Biochemist: The target is a bacterial ATP-grasp domain-containing protein: MPTLILTPRFTEDAQALWRAANRLGWDVERLRSWQVLDELRSIADPVLYLEGLFGQTLAAEFGLRLLEPPLDWLPNLPREFRKRWGSLSTLEACRELVEPAFIKPPNDKSFPARVYTGAELPLEYDNDTPVLVAEVVAWEKEFRCFVLDRQIRAISVYLRNGELQRDRDFAAADAELAEVESFVDLVLADTRIELPRTAVLDVGVICDRGWAVVEQNAAWGAGLYGCDPVRVLEVLKYAAVQI

The starting nanobody, numbered sequentially rather than by an antibody scheme, is: QVQLQESGGGLVQAGGSLRLSCAASGRTISKFTMGWYRQAPGKEREFVATITSDGITYYADSVKGRFTISRDNAKNTVYLQMNSLKPEDTAVYYCAATLLPLTEETAGPLVLIVYWGQGTQVTVSS

Here is the predicted structure of the unmutated complex.
Amino acid sequence: MPTLILTPRFTEDAQALWRAANRLGWDVERLRSWQVLDELRSIADPVLYLEGLFGQTLAAEFGLRLLEPPLDWLPNLPREFRKRWGSLSTLEACRELVEPAFIKPPNDKSFPARVYTGAELPLEYDNDTPVLVAEVVAWEKEFRCFVLDRQIRAISVYLRNGELQRDRDFAAADAELAEVESFVDLVLADTRIELPRTAVLDVGVICDRGWAVVEQNAAWGAGLYGCDPVRVLEVLKYAAVQI
Amino acid sequence: QVQLQESGGGLVQAGGSLRLSCAASGRTISKFTMGWYRQAPGKEREFVATITSDGITYYADSVKGRFTISRDNAKNTVYLQMNSLKPEDTAVYYCAATLLPLTEETAGPLVLIVYWGQGTQVTVSS
């Protein structure tokens, strides 16, 4: 019987997963601190939903390693799926930029992903901190897809023209969802693209360019948006491997 | 903080050769990707050649096989050897520098270039 392991923070996503785990008859354990107690280490089938900065350290306390994308996954994606230039770089290099570019941390949320000039980048991080730098593009819409074994398990729209779709309950028409599925299936069928067993693929439509991949995120730390939490739990069961 | 000064431009007949030099000052170029870009009258500035800090080179298709970029970190200088020149090569040539490790894909976008020289005119007569 799986046990869903949650961090000490109370979030809407964690609560949605808690309710879904109860519906599935799973146990749920919310950590009281960022330190794992001995009695928790004996849990036979832990399923982790963690936060990126401390996630690997916590997972190691359960004898697990969390699946993550390579830092350079997006820039190494074939151009037909990316439709914009992009590169893995460092804060040092990007701090010198005078013209705007899209800049984000590769695998975490240490600072906001957005358009920056070099002067706008945060000063509190080391010069060798990795960042993704990419062409500034306009997205008409963006969807989150939870993927297990190269198959889509849950989909949600999350942005339309820069607007979070929470107030619209993340609604999307069936025909639109079929378009998303068709594009993501092409990505998942392409053998040039390596993926861990579990992944979150964010995809969308770039204005005047069509469907493209926004980014990959690790499943164990991804927000759900409108995805069915039961289907997300099915993905999370495989988001870590034994050390 | 990097200043770039080009030299070696001029007038040359088609089929001829020129060697451009770019002297850098203010900082050493050892960590920089260096490049050459050019702008013909009425046209946008375009990528010609880049060389990474570790010596990997990329060229625009229009100059591949005819132009060679090189660097001499000890002299803080980058070069462009231009052979088999054509009238279409007529442009102002700009030296460029960035800390980003540019690739063939990312050399074209000008937004990634941080430092520019003032340019040197190359004119190829028919």
């Amino acid at each position: 019987m799986p046990t869903l392991i949650l961090t000490p923070r109370f979030t809407e996503d964690a609560q949605a997963l808690w309710r879904a785990a109860n519906r599935l008859g799973w146990d749920v354990e919310r950590l009281r601190s960022w330190q794992v107690l001995d009695e928790l280490r004996s849990i036979a089938d832990p399923v982790l939903y963690l936060e990126g900065l401390f996630g690997q350290t916590l997972a190691a306390e359960f004898g697990l390693r969390l699946l993550e994308p390579p830092l350079d996954w997006l820039p190494n994606l074939p151009r037909e799926f990316r439709k914009r230039w992009g590169s893995l770089s460092t804060l040092e290099a990007c701090r010198e930029l005078v013209e705007p570019a899209f800049i984000k941390p590769p695998n975490d949320k240490s600072f906001p992903a957005r358009v920056y000039t070099g002067a706008e980048l945060p000063l509190e991080y080391d010069n060798d901190t990795p960042v993704l730098v990419a062409e500034v593009v306009a997205w008409e819409k963006e969807f989150r897809c939870f993927v297990l074994d190269r198959q889509i398990r849950a989909i949600s729209v999350y942005l339309r023209n820069g607007e979070l779709q929470r107030d619209r309950d993340f609604a999307a028409a069936d025909a639109e969802l079929a378009e998303v599925e068709s594009f993501v299936d092409l990505v998942l069928a392409d053998t040039r693209i390596e993926l861990p067993r579990t992944a979150v693929l964010d995809v969308g439509v770039i204005c005047d360019r069509g469907w493209a991949v926004v980014e990959q995120n690790a499943a164990w730390g991804a927000g759900l948006y409108g995805c069915d939490p039961v289907r997300v739990l099915e993905v999370l069961k495989y988001a870590a491997v034994q050390i | 903080q990097v200043q770039l000064q080009e030299s070696g431009g001029g007038l040359v007949q088609a089929g001829g050769s020129l060697r451009l030099s770019c002297a850098a000052s203010g900082r050493t170029i050892s960590k920089f990707t260096m490049g050459w870009y050019r702008q013909a009258p009425g046209k946008e500035r375009e990528f010609v050649a880049t060389i990474t800090s570790d010596g990997i080179t990329y060229y625009a298709d229009s100059v591949k096989g005819r132009f060679t970029i090189s660097r001499d970190n000890a002299k803080n200088t980058v070069y462009l050897q231009m052979n088999s020149l054509k009238p279409e090569d007529t442009a102002v040539y700009y030296c460029a520098a960035t800390l980003l490790p540019l690739t063939e894909e990312t050399a074209g976008p000008l937004v990634l270039i941080v430092y520019w020289g003032q340019g040197t005119q190359v004119t190829v007569s028919s």

Structural biologist: All structures and outcomes here come from computation, not from experiment.

Biochemist: Should L100R+L112N be avoided?

Structural biologist: Yes, predicted binding drops sharply. Both leucines lie in the binder's CDR3, where L100 rests against target S89, A93 and L97, and L112 against target W85. The variant cannot be placed reliably on the target. Charged and polar replacements probably suit these largely nonpolar contacts poorly, but neither mutation can be blamed alone. The starting design remains the parent.

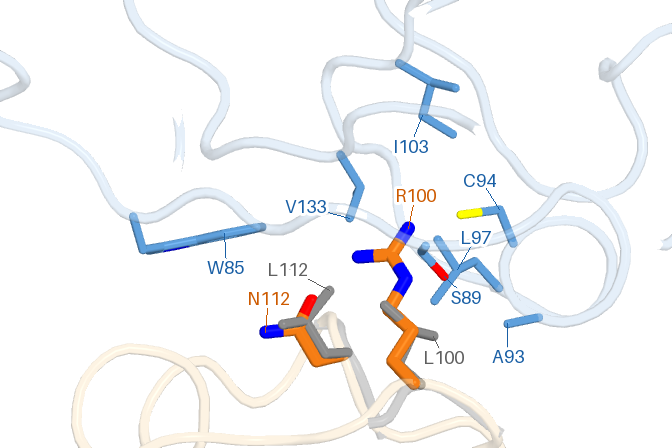
L100R+L112N is laid onto the parent's pose near target W85, S89, A93 and L97, with old side chains gray, new ones orange and target residues blue. Dashes in these pictures mark polar contacts in a single prediction; the text goes by what most predictions agree on, which may be fewer bonds.

Biochemist: Does binding survive V114S intact?

Structural biologist: No, it is predicted to weaken greatly, so the parent stays. In CDR3, V114 lies against target E96 and L97. Serine is smaller and polar, and this parent may depend on the valine's packing, though the variant gives no dependable pose to check that against.

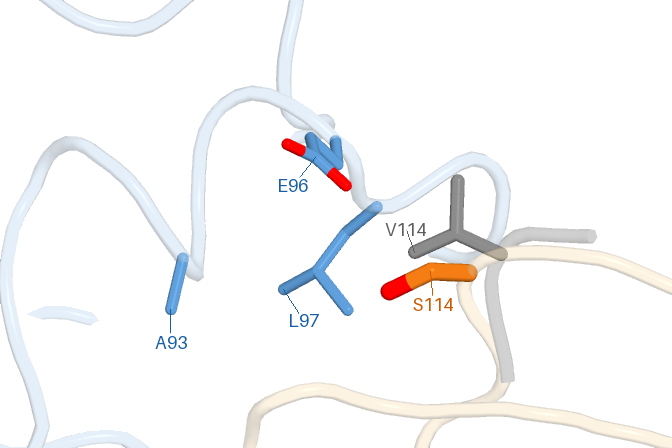
V114S is shown with target A93, E96 and L97.

Biochemist: Can I order P109V without worrying about losing binding?

Structural biologist: Yes, binding is expected to improve, and this variant becomes the parent. Proline and valine at this CDR3 position both sit against target W85, so the contacts alone don't explain the gain. Valine may fit the indole ring better, or removing proline's backbone constraint may let the loop settle.

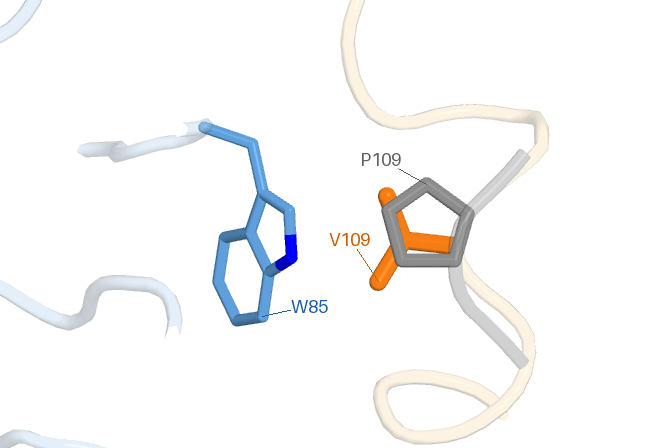
P109V is shown beside target W85.

Biochemist: Does V111K+L112I strengthen how the binder holds onto the target?

Structural biologist: No, modelled binding gets much weaker, and neither mutation is kept. The parent's V111 touches target W85 and E99, and its CDR3 neighbor L112 also meets W85. Lysine might seem a partner for that glutamate, but no convincing complex emerges. Its charge and length, or isoleucine's different branching, could upset the packing around the tryptophan.

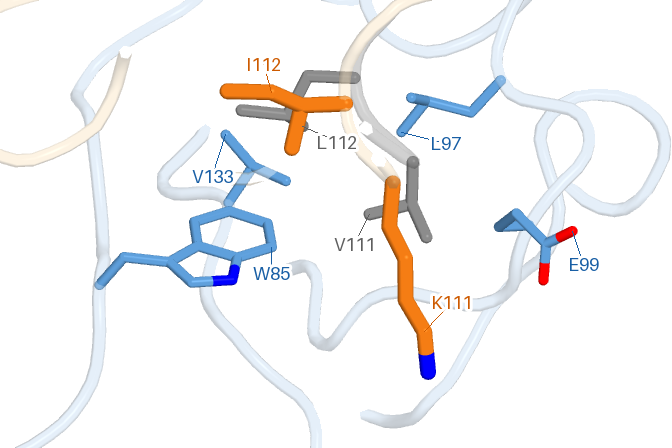
V111K+L112I is shown with target W85, L97, E99 and V133.

Biochemist: How should V114S rank against the parent, now that the parent carries P109V?

Structural biologist: Above it in predicted binding, so it is carried forward. S114 gives up valine's contact with target L97 but stays against target E96 and hydrogen-bonds to its backbone. Binder T106 also loses contact with target W85. The same mutation is very harmful without P109V, which suggests that serine pays off only when the loop can position its hydroxyl.

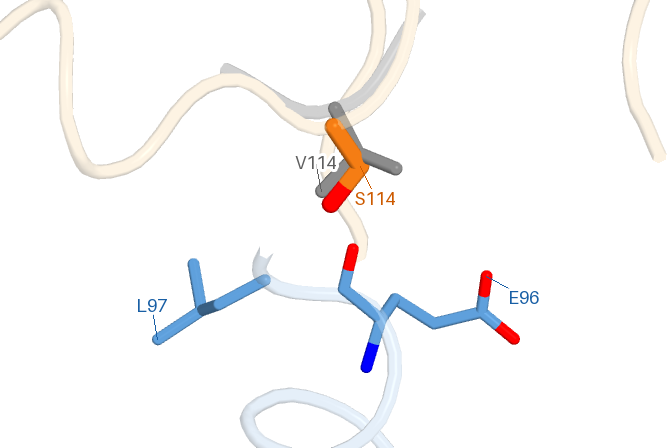
V114S is shown beside target E96 and L97.

Biochemist: Would you tag L99Q as better, worse or a tie?

Structural biologist: Worse, by a wide predicted margin, so leucine stays. In CDR3, L99 lies along target helix residues E92, A93 and E96. Glutamine keeps the latter two and hydrogen-bonds to E96, but loses E92, while binder Y115 gains packing against E96. Apparently the new hydrogen bond doesn't repay the loss of leucine's fit and the cost of taking an amide out of water.

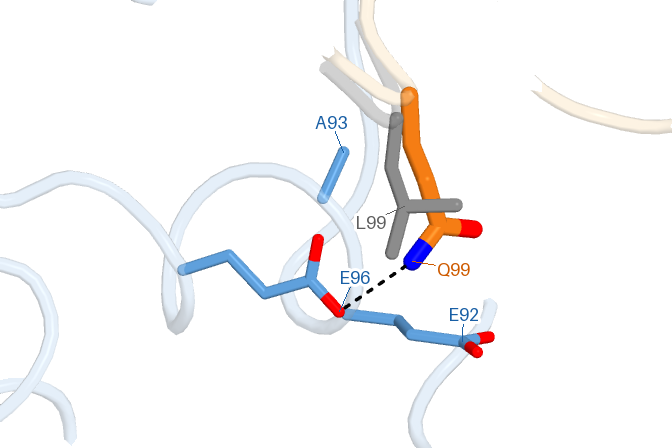
L99Q is shown with target E92, A93 and E96.

Biochemist: Should R27H be avoided?

Structural biologist: Yes, computed binding drops, and the parent is unchanged. R27, in CDR1, forms a salt bridge with target E96. The shorter, mostly neutral histidine makes no lasting contact, and binder L99 also loses its packing against E96. This parent seems sensitive to a looser hold on that glutamate.

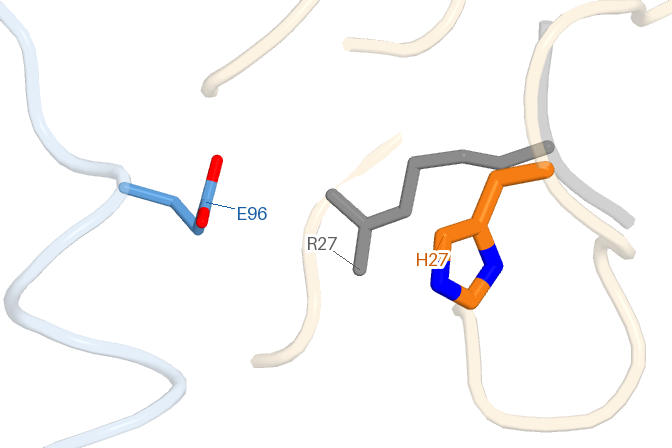
R27H is shown with target E96.

Biochemist: Does binding survive S114W intact?

Structural biologist: No, it weakens severely in the prediction, so serine is retained. Tryptophan removes the hydroxyl that bonds to the backbone of target E96 and adds a large ring system. Crowding against the helix is plausible, but the variant's placement is too uncertain to show it.

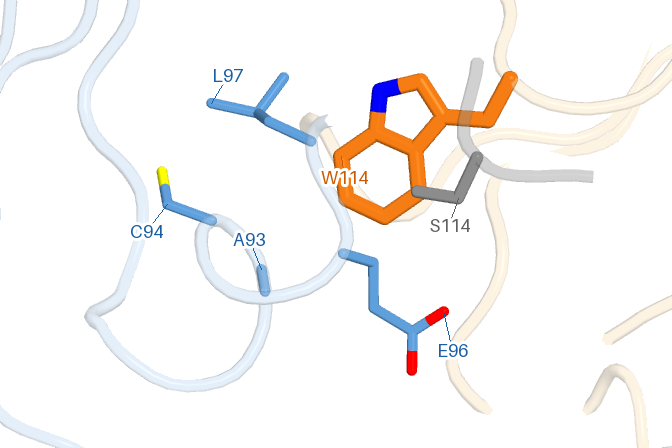
S114W is shown with target A93, C94, E96 and L97.

Biochemist: Can I order F32Y+L100I without risking binding?

Structural biologist: Yes, predicted binding improves, making this the new parent. In CDR1, F32 has no consistent target contact, whereas Y32 rests against target E96 and hydrogen-bonds to it, as its added hydroxyl allows. I100 keeps target L97 but loses S89 and A93, and binder Y115 gains packing against E96. The tyrosine is a tempting explanation, but the mutations come together, so neither gets individual credit.

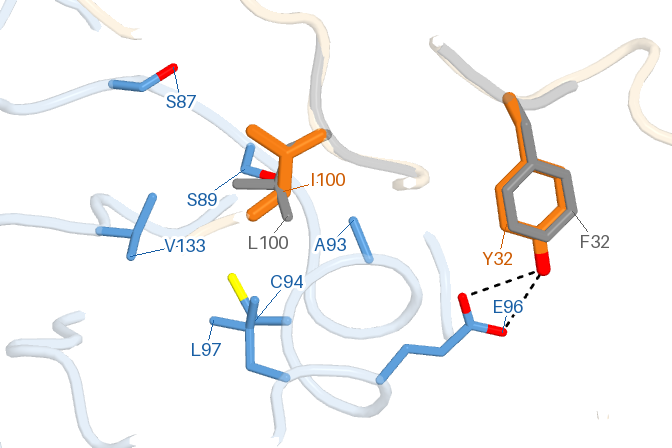
F32Y+L100I is shown with target residues including S89, A93, E96 and L97.

Biochemist: Does E105Q strengthen the binder's hold?

Structural biologist: No, binding is predicted to get weaker, so glutamate stays. E105, in CDR3, lies against target R79 and forms salt bridges with both R79 and R82. Glutamine only grazes R82. Since it is about the same size but neutral, the negative charge is probably what these arginines favor.

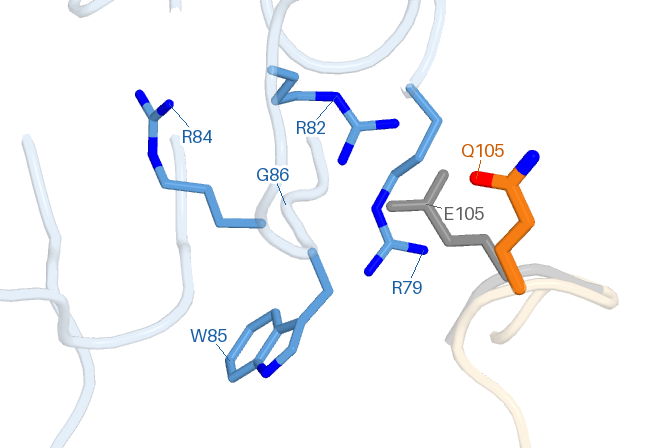
E105Q is shown with target R79, R82 and nearby R84, W85 and G86.

Biochemist: Where does V109L rank against the parent?

Structural biologist: Far below it in modelled binding, so valine is kept. Leucine still meets target W85, and the contacts offer no clear reason for the fall. Perhaps the site prefers a compact side chain branched close to the backbone; being hydrophobic is evidently not enough.

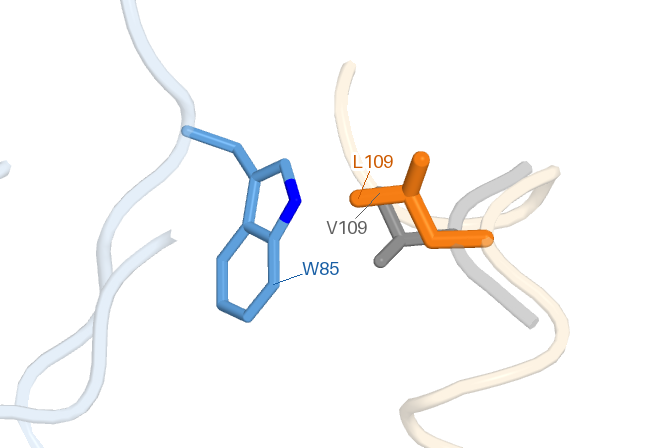
V109L is shown beside target W85.

Biochemist: Which tag does V111R get: better, worse or tie?

Structural biologist: Worse, with a large predicted loss, and the parent stands. Arginine preserves valine's contacts with target W85 and E99 and adds a hydrogen bond to the backbone of target P100, so the contacts don't account for it. A long, charged side chain may be costly to confine here, which would also fit the result for V111K+L112I.

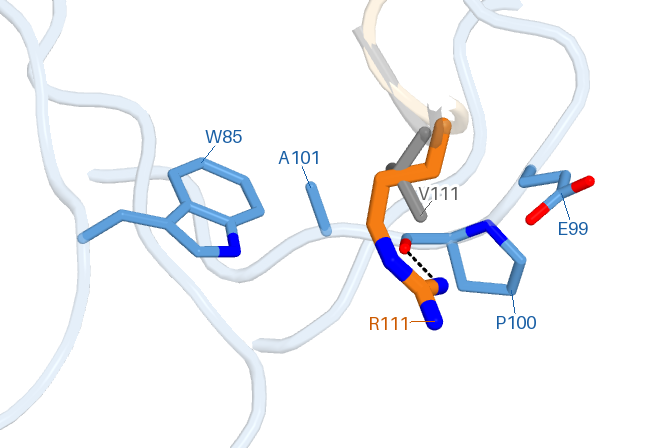
V111R is shown with target W85, E99, P100 and A101.

Biochemist: Should L99M+V109W be avoided?

Structural biologist: Yes, expected binding drops steeply, and both mutations are set aside. M99 touches target E92, A93 and E96 just as leucine does, and W109 still meets target W85. With the partners unchanged, the cause is unclear. Excess bulk at binder position 109 would agree with V109L, but the more flexible methionine may contribute too.

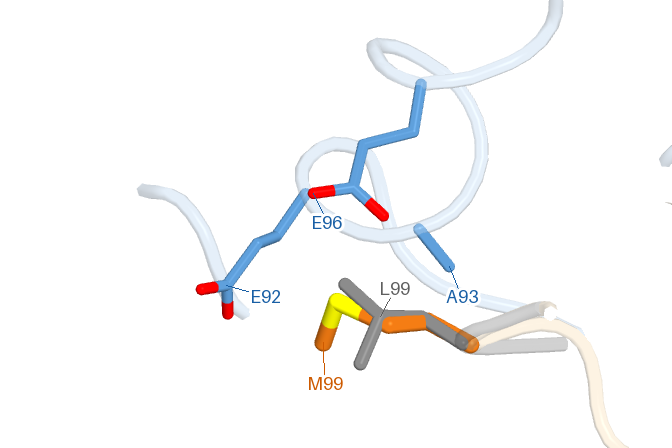
The L99M mutation is shown with target E92, A93 and E96.

Biochemist: Does binding survive R27N intact?

Structural biologist: Yes, predicted binding is about the same, and without a gain the parent keeps arginine. Asparagine loses the salt bridge to target E96 and makes no stable contact in its place, so that bridge looks dispensable here. The contrast with R27H could reflect the different side chain, or a parent that now also holds E96 through binder Y32.

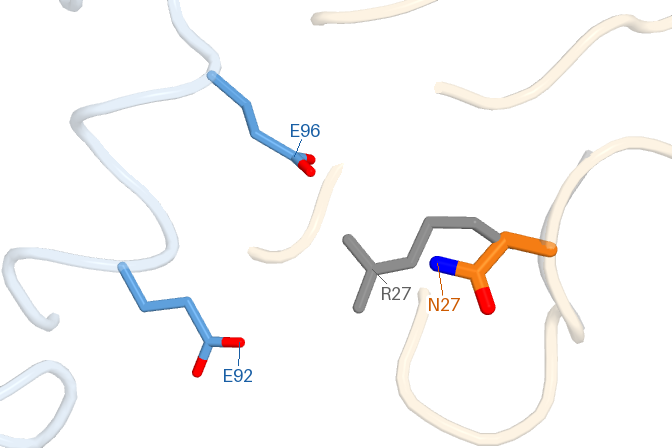
R27N is shown with target E92 and E96.

Biochemist: Which design comes out best overall?

Structural biologist: The one carrying F32Y+L100I+P109V+S114, where that serine comes from V114S. It has a confidently modelled interface and is predicted to bind far better than the start: QVQLQESGGGLVQAGGSLRLSCAASGRTISKYTMGWYRQAPGKEREFVATITSDGITYYADSVKGRFTISRDNAKNTVYLQMNSLKPEDTAVYYCAATLIPLTEETAGVLVLISYWGQGTQVTVSS

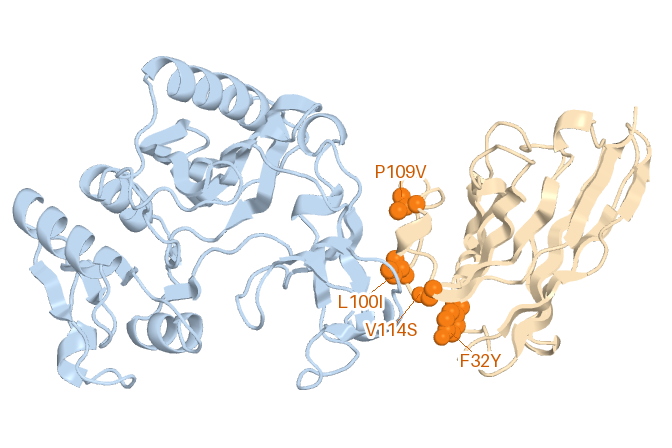
The final complex shows the target in pale blue and the binder in pale orange, with side chains that differ from the start as orange spheres.

Biochemist: What does this target want from a binder?

Structural biologist: The predictions favor closely fitting aliphatic side chains around target W85, supplied by binder V109, V111 and L112, with L112 also reaching target V133. Along the target helix, they favor binder L99 against E92, A93 and E96, with binder I100 on nearby target L97.

Target E96 is the polar hub. It takes hydrogen bonds from binder Y32 and Y115 and, through its backbone, from the small S114, which helps only in the V109 background. Binder R27 adds a salt bridge there that appears optional in the final design, whereas a negative charge at binder position 105 is favored opposite target R79 and R82.

On the binder, the predictions argue against larger residues at 109, long positive ones at 111, glutamine at 99 or 105, tryptophan at 114, and making 100 and 112 polar together. An extra hydrogen bond is not enough to justify replacing a side chain that already fits.